# Reading a minibinder's interface with a SPOR domain protein

The target is a SPOR domain-containing protein from Brevundimonas, possibly just one domain of it: PAREPARTAARAPAGRWAVQVGAFRDEKVANDWLTELNRRFRTQFAAAERNVQTAGDWYRSRFTGLTETGAKSACEALAERRVTCMVIGPD

The starting design is a 64-residue minibinder: DNYAGYRLVFLKTGKKEEKLADRFIKEVKEKNVKDEKKIKEIAKKYEREAKKQGGILIVQVFKL

Computed backbone of the complex, before any changes:
Amino acid sequence: PAREPARTAARAPAGRWAVQVGAFRDEKVANDWLTELNRRFRTQFAAAERNVQTAGDWYRSRFTGLTETGAKSACEALAERRVTCMVIGPD
Amino acid sequence: DNYAGYRLVFLKTGKKEEKLADRFIKEVKEKNVKDEKKIKEIAKKYEREAKKQGGILIVQVFKL
């Protein structure tokens, strides 16, 4: 699509919502938590991307690329298992 | 974070809660707390402080 002002022209149409499932002082731990939850909650996160966001001295474990409904239902499923989850809307 | 045979999972909403989480980690290390129940008790103290400030901090403790 766009060539010169390309910043927004190739934007993906898929979900822009995310969930944050933890924050850690160690990046490896943040990644390991995402791997564990992806395995346990495969249905909820099958279409999600795993992302560790750096925020100050913290590493936030996030599943991204979700629809709004997908993010909310994922957090509901995690809450049933007493796992922390916070829905993150698009910018 | 791993500490004393436990995985500590933090959920926080902002910078103020980040500082409370750091203080929690510092306190458990300084007191050399290894008991799961005591770790949870200290976590609840900081979770309550976050709530007083209008924020959210949750600390989950999982045995490794």
């Amino acid at each position: 699509p766009a060539r010169e002002p390309a910043r927004t022209a190739a934007r993906a149409p898929a979900g822009r919502w995310a969930v944050q499932v933890g924050a850690f002082r160690d990046e490896k731990v943040a990644n390991d938590w995402l791997t564990e939850l992806n395995r346990r909650f495969r249905t909820q996160f099958a279409a999600a991307e795993r992302n560790v966001q750096t925020a100050g001295d913290w590493y936030r474990s996030r599943f991204t690329g979700l629809t709004e409904t997908g993010a909310k239902s994922a957090c509901e499923a995690l809450a049933e298992r007493r796992v922390t989850c916070m829905v993150i809307g698009p910018d | 974070d791993n500490y004393a045979g436990y995985r500590l999972v933090f959920l926080k909403t902002g910078k103020k809660e980040e500082k409370l989480a750091d203080r929690f980690i510092k306190e458990v290390k300084e007191k050399n707390v290894k008991d799961e129940k005591k770790i949870k008790e200290i976590a609840k103290k900081y979770e309550r402080e976050a709530k007083k400030q209008g924020g959210i901090l949750i600390v989950q403790v999982f045995k490794l």

The binder's second strand lies along a target strand, with a backbone hydrogen bond from binder Phe10 to target Ala23. Around this seam, the target offers Trp58, an aromatic face formed by Phe24 and Trp33, and a loop running through Arg82, Val83 and Thr84.

Each effect reported here reflects how a computer model rates a predicted interface, so neither structures nor outcomes are measured. All swaps are in the binder, and each mutant is built from, and compared with, the running best.

## The faces beside the seam

What happens when the starting design takes K12H, D22Q and F62L?

Result: The calculation strongly disfavors this mutant and cannot place it reliably. Originally, binder Lys12 lies against target Trp58, Asp22 forms a salt bridge with target Arg25, and Phe62 rests on target Trp33. Neutral glutamine cannot keep the salt bridge and leucine offers less surface, but neither can be singled out.

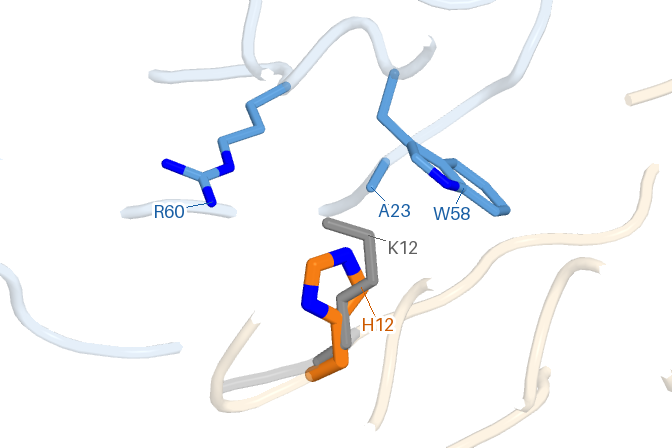
K12H overlaid on the earlier pose near target Ala23, Trp58 and Arg60, with the old side chain gray, the new one orange and target residues blue. Throughout, dashed lines are the polar contacts of just the one model drawn; a bond that most other predictions lack is treated as absent in the text.

How does the binder fare with D1S, R7T and E18T?

Result: It ranks far worse, with no dependable pose. Binder Asp1 starts against target Phe24 and Arg25, and Glu18 against target Trp58. Binder Arg7 covers target Phe24 and Trp33 while pairing with Glu36. Small, neutral replacements may lack the reach to cover these surfaces.

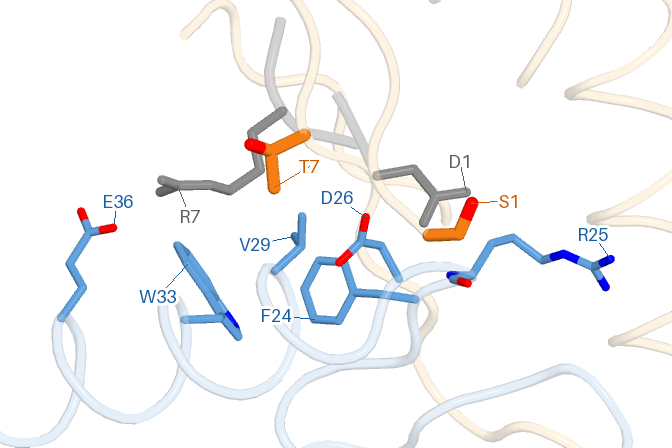
D1S and R7T overlaid on the earlier pose near target Phe24, Arg25, Trp33 and Glu36.

What about L11Y in the second strand with A21G in the helix?

Result: The predicted effect is strongly negative, and the binder's position becomes uncertain. Binder Leu11 normally touches target Gln20, Thr84 and Met86, while Ala21 meets target Trp58. Tyrosine brings a hydroxyl that may be hard to bury, and glycine tends to loosen helices.

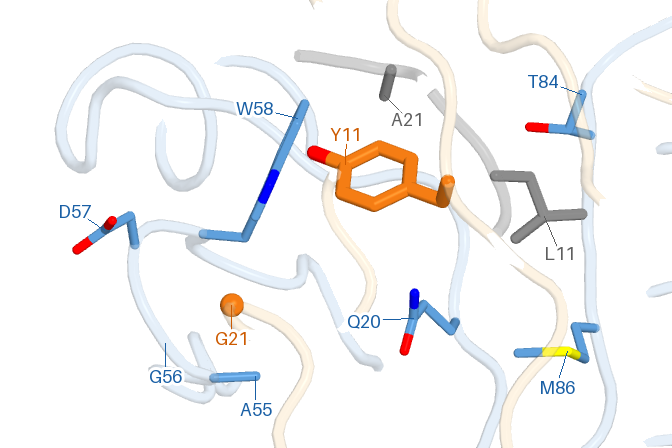
L11Y and A21G overlaid on the earlier pose near target Gln20, Trp58, Thr84 and Met86.

## The third strand and the target's loop

How does the model judge D1G, T13S and Q60H?

Result: It finds the mutant much less likely to bind and gives no trustworthy pose. In the running best, binder Gln60 hydrogen-bonds to the backbone of target Arg82 and Thr84, and Asp1 to that of target Arg25 and Asp26. Binder Thr13 has no lasting contact. Histidine's rigid ring may not reproduce glutamine's bonds.

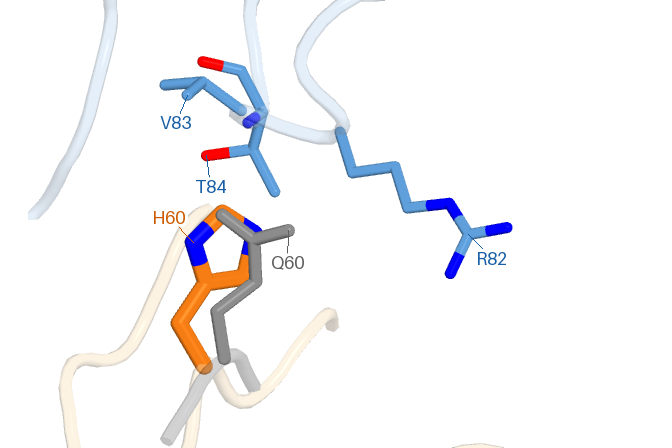
Q60H overlaid on the earlier pose near target Arg82, Val83 and Thr84.

What follows from pairing E18P with Q60W?

Result: The pair ranks far worse, and no clear arrangement emerges. Proline replaces binder Glu18, a neighbor of target Trp58, and may distort the helix because it lacks a backbone NH. Tryptophan puts a bulky ring where binder Gln60's slim amide meets the target loop.

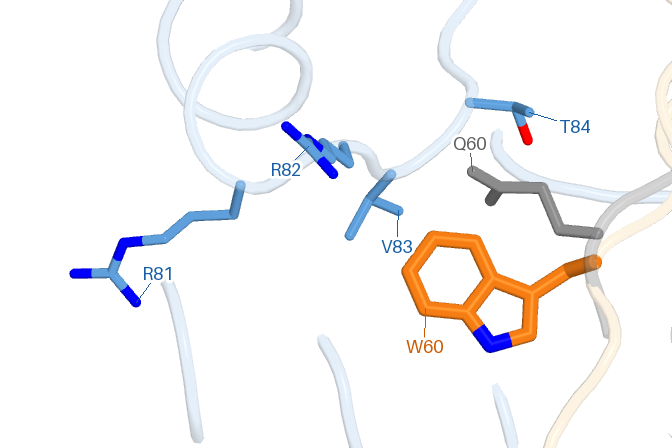
Q60W overlaid on the earlier pose near target Arg82, Val83 and Thr84.

## The seam and its neighbors

What do D1K, L8I and F10N do together?

Result: They are strongly disfavored by the calculation, leaving the pose unresolved. Binder Phe10 ordinarily packs against target Ala23 and Trp58, a nonpolar surface that asparagine probably covers poorly. Binder Leu8 only grazes target Phe24, while lysine at position 1 brings positive charge near target Arg25.

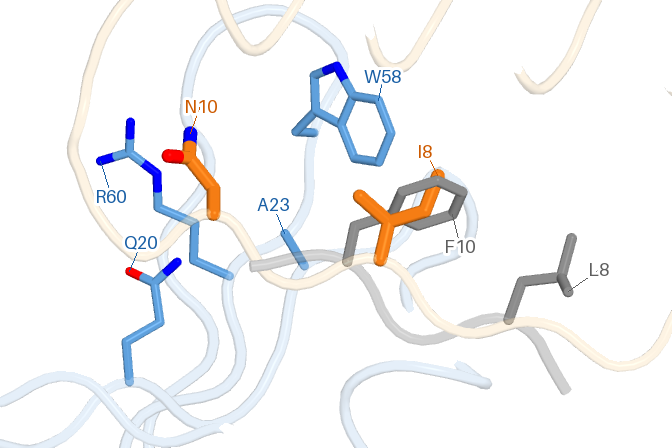
F10N and L8I overlaid on the earlier pose near target Ala23 and Trp58.

Where do F10Y, A21Y and I58P leave the design?

Result: By the model, it is far less likely to bind. Binder Tyr10 keeps the backbone bond to target Ala23 but no longer packs against it. Both new tyrosines touch target Trp58, and binder Pro58, like the isoleucine, only brushes target Thr84. So little changes at the interface that proline's strain on the third strand is a plausible contributor.

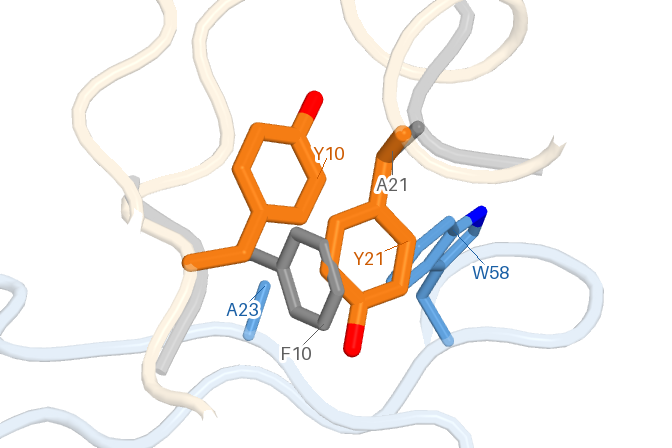
F10Y and A21Y beside target Ala23 and Trp58.

How does the all-hydrophobic set F10M, L11M and F62I compare?

Result: Its predicted effect is strongly negative, with no reliable placement. The swaps remove binder Phe10's ring from target Trp58, Phe62's ring from target Trp33, and Leu11's branched side chain from target Thr84 and Met86. Shape seems to matter as well as hydrophobicity.

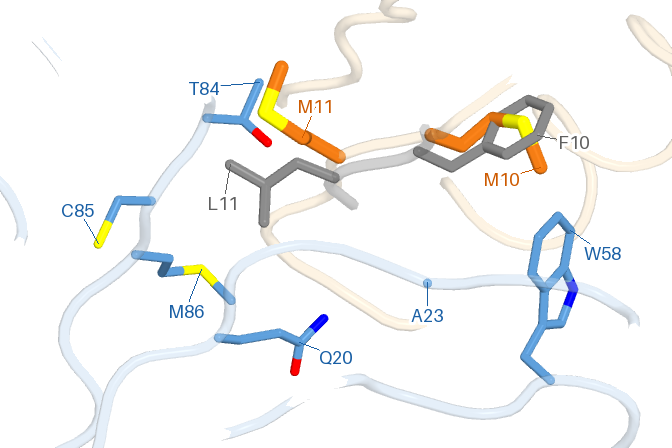
L11M and F10M overlaid on the earlier pose near target Ala23, Trp58, Thr84 and Met86.

## Around the target's tryptophans

What is the effect of E18F with F62L?

Result: The mutant ranks worse. Binder Phe18 keeps glutamate's contact with target Trp58 and adds target Ala23 and Ala55. Binder Asp22 now touches that tryptophan too, and Leu62 stays on target Trp33. The contacts do not explain the decline, and gaining neighbors evidently guarantees nothing.

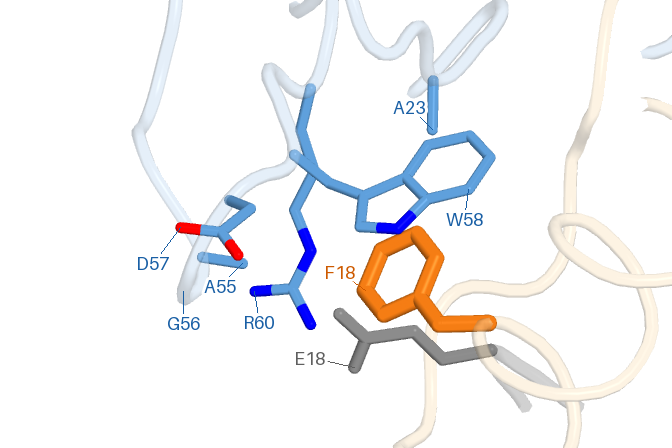
E18F beside target Ala23, Ala55 and Trp58.

How do Q60H and F62Y, both in the third strand, turn out?

Result: The calculation disfavors them heavily. Binder Tyr62 still rests on target Trp33. Binder His60, however, loses glutamine's backbone bonds and scarcely reaches target Arg82 and Thr84. That weakened hold on the loop is the likeliest cause, though it is not tested alone.

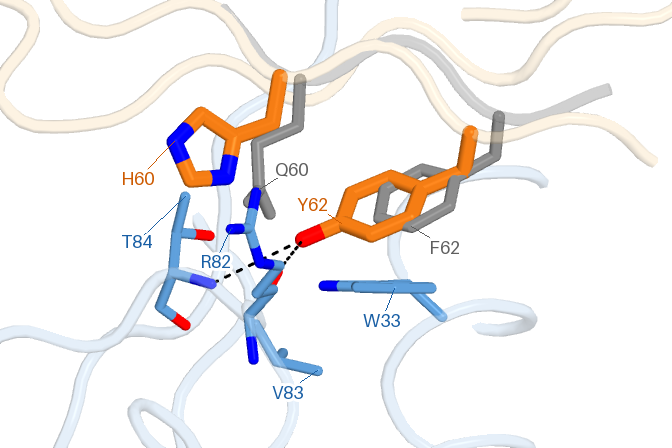
Q60H and F62Y beside target Trp33, Arg82, Val83 and Thr84.

What does the model make of K12F with D22E?

Result: This mutant is predicted to be more likely to bind and becomes the running best, so both swaps carry forward. Binder Lys12 had touched target Trp58 uncomfortably near the like charge of target Arg60. Phenylalanine removes that charge and packs on target Ala23 as well as Trp58.

Binder Glu22, one carbon longer than aspartate, trades the salt bridge with target Arg25 for packing and a hydrogen bond with target Trp58. The pair probably helps by enclosing the tryptophan more fully, though the credit cannot be divided.

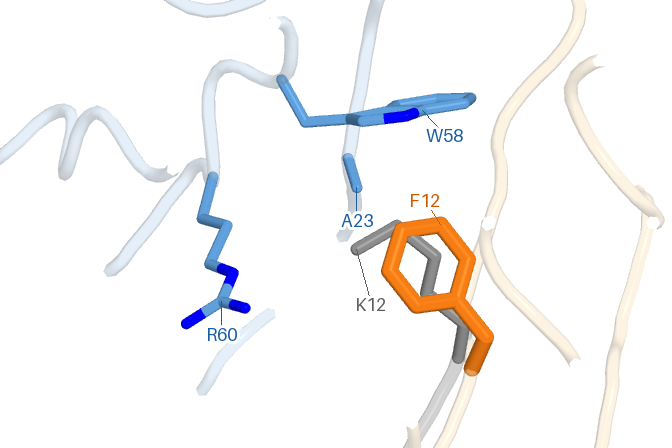
K12F beside target Ala23, Trp58 and Arg60.

## Along the paired strands

What comes of adding D1Q, L11F and T13S?

Result: The predicted effect is positive, and all three swaps pass into the new running best. In the previous one, binder Leu11 touches target Gln20, Gly22, Thr84 and Cys85. Phe11 instead lies on target Val21, Gly22, Thr84 and Met86. Glycine leaves room on a strand's surface, which a flat ring may fill well.

Binder Gln1 gives up aspartate's backbone bonds and only skims the target, while Ser13 makes no lasting contact. Phe11 is thus a plausible but unproven source of the gain.

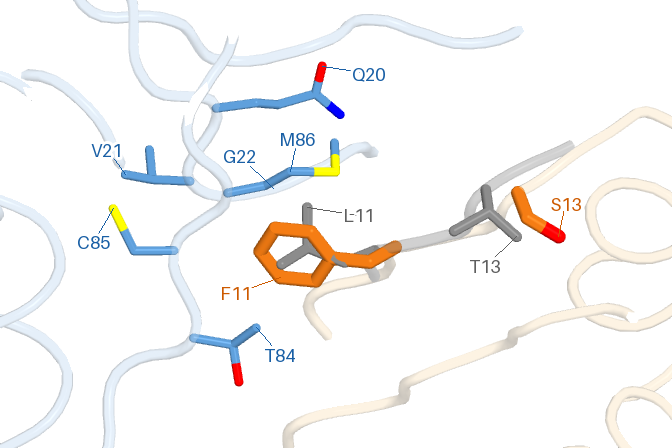
L11F and T13S beside target Val21, Gly22, Thr84 and Met86.

How does this design respond to F10L, Q60E and F62I?

Result: It ranks far worse. Binder Leu10 keeps phenylalanine's partners, but Ile62 loses target Val83. Binder Glu60 retains a hydrogen bond to target Thr84 yet loses the bonds to the loop's backbone, perhaps because a carboxylate cannot donate them as an amide can. New bonds from binder Gln1 and Glu22 to target Arg25 do not compensate.

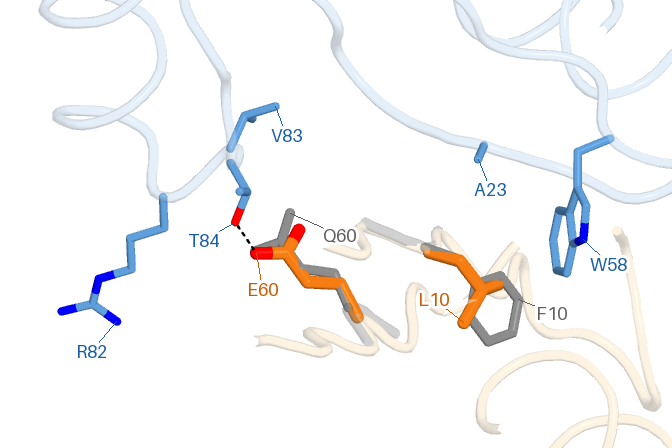
Q60E and F10L beside target Ala23, Trp58, Arg82, Val83 and Thr84.

What if the swaps are V9R, F10Y and E22G?

Result: The model rates binding as much less likely and settles on no clear pose. Arginine puts a long, charged chain where binder Val9 sits against target Phe24 and Trp33. Tyrosine adds a hydroxyl to binder Phe10 near target Trp58, and glycine removes the side chain that bonds to that tryptophan. Any of these could contribute.

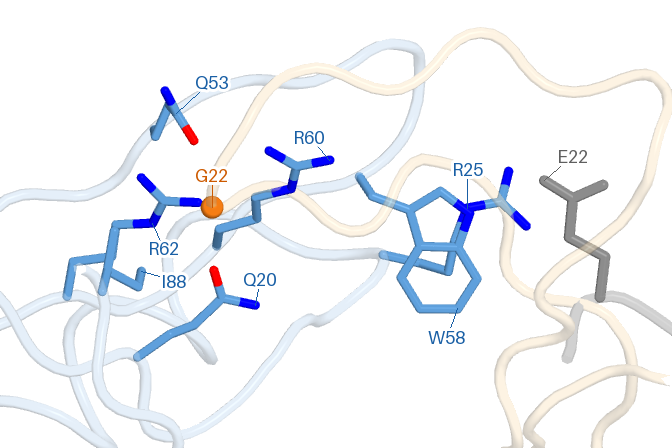
E22G overlaid on the earlier pose near target Arg25, Trp58 and Arg60.

How do R7G, V9Q and I58L perform?

Result: They are strongly disfavored by the calculation. Binder Arg7 and Val9 had both covered target Phe24 and Trp33. Gly7 loses contact, Gln9 touches target Gly22 and Phe24 instead, and Leu58 remains marginal. Binder Gln60 also loses its packing on the loop and its backbone bond to target Thr84. With binder Ile25 newly meeting target Arg25, and Phe62 meeting target Phe24, the whole binder may have shifted.

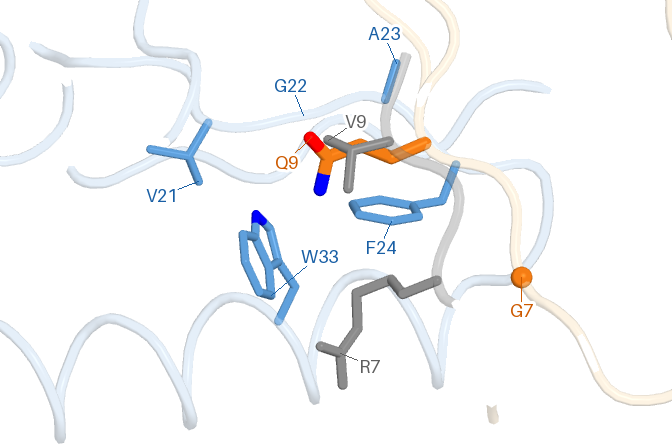
V9Q and R7G beside target Gly22, Phe24 and Trp33.

## The core and rim of the interface

What happens with K16E and F62Y?

Result: The predicted effect is negative. Binder position 16 has no steady target partner with either charge. Binder Tyr62 keeps target Trp33 but loses Val83, as does binder Gln60. The added hydroxyl may disturb this nonpolar corner, although the charge reversal could matter too.

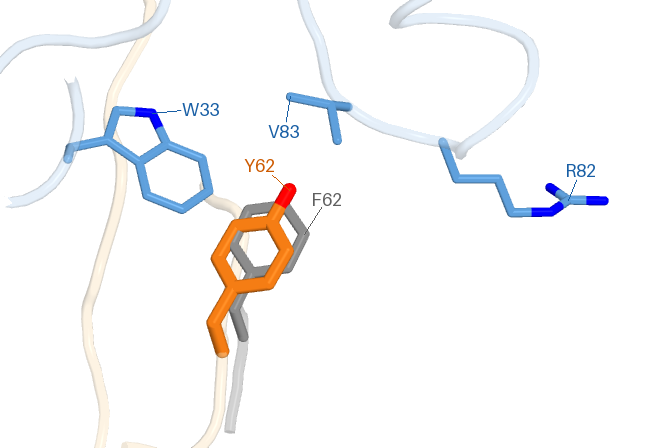
F62Y beside target Trp33, Arg82 and Val83.

What does the combination of F10V and F11G bring?

Result: It ranks far worse and cannot be positioned with confidence. Binder Phe10 faces target Ala23 and Trp58, while Phe11 faces target Val21, Gly22, Thr84 and Met86. Removing both rings probably strips packing from both sides of the seam.

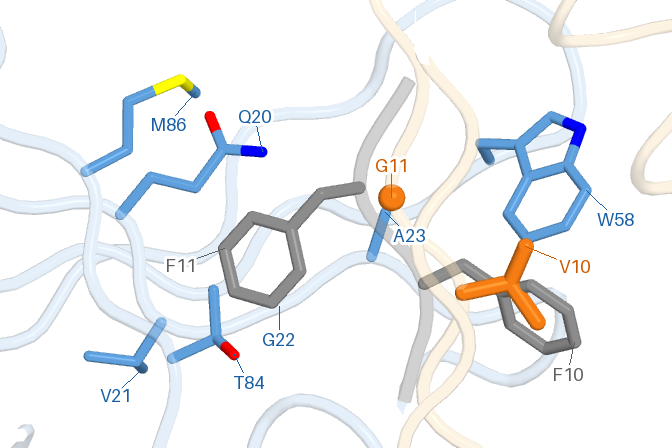
F11G and F10V overlaid on the earlier pose near target Gly22, Ala23, Trp58 and Met86.

How do F10L, E22A and Q60R affect the design?

Result: They make binding far less likely, by the model. Binder Leu10 keeps its backbone bond but stops packing on target Ala23, and Ala22 cannot supply glutamate's hydrogen bond to target Trp58. Binder Arg60 still bonds to target Thr84 but loses the loop's backbone, while Phe62 slips off target Val83. Several anchors appear to weaken together.

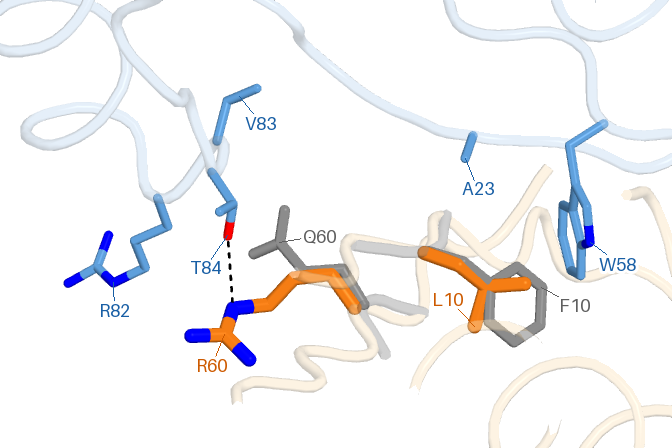
Q60R and F10L beside target Ala23, Trp58, Arg82, Val83 and Thr84.

What is the outcome of Q1M, R7H and V28L?

Result: The calculation strongly disfavors this mutant. Binder Met1 is as peripheral as glutamine, His7 still packs on target Phe24 and Trp33, and position 28 stays out of steady contact. These similar contacts leave the large drop unexplained.

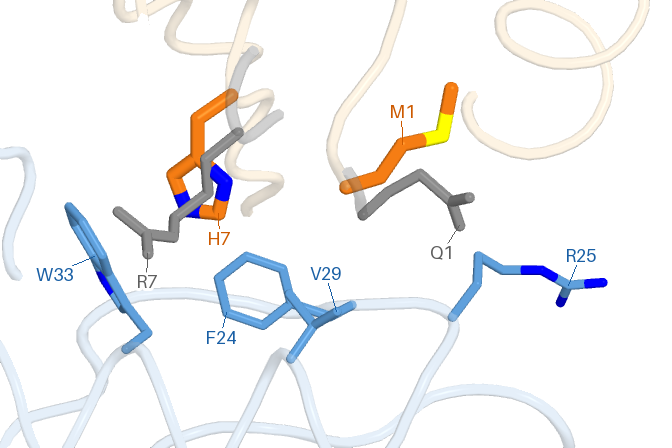
R7H and Q1M beside target Phe24, Arg25, Val29 and Trp33.

## The whole interface

The best design overall carries D1Q, L11F, K12F, T13S and D22E. It ranks far better than the start, and its interface is predicted with confidence.

Its sequence is: QNYAGYRLVFFFSGKKEEKLAERFIKEVKEKNVKDEKKIKEIAKKYEREAKKQGGILIVQVFKL

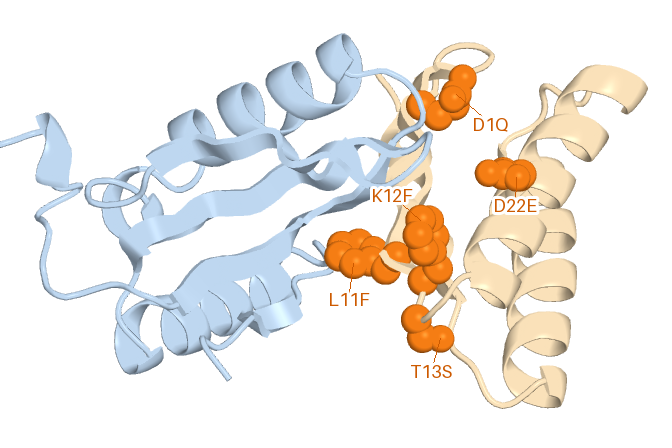
The final complex, with the target pale blue, the binder pale orange and side chains that differ from the start as orange spheres.

## What the target wants

Every mutant combines swaps, so preferences at single positions remain inferences. The predictions favor a binder strand that bonds to target Ala23 and carries phenylalanines at positions 10, 11 and 12. Binder Phe10 and Phe12 cover target Ala23 and Trp58, while Phe11 lies over target Gly22 and Met86. The binder's helix completes the enclosure of target Trp58, with packing from Ala21 and Ile25 and hydrogen bonds from Glu18 and Glu22.

On the face formed by target Phe24 and Trp33, the model favors a long arginine at binder position 7 and a compact valine at 9. In the third strand, it favors Phe62 against target Trp33 and Val83, and the neutral amide of Gln60 bonding to the loop's backbone.

The predictions argue against removing these rings, replacing binder Gln60 with charged or aromatic residues, or putting glycine or proline into the binder's helix and strands. A positive charge at binder position 12, near target Arg60, also seems best avoided. The favored design does without the starting bonds to target Arg25, and relies mainly on close packing around the target's aromatic rings and a hold on its loop.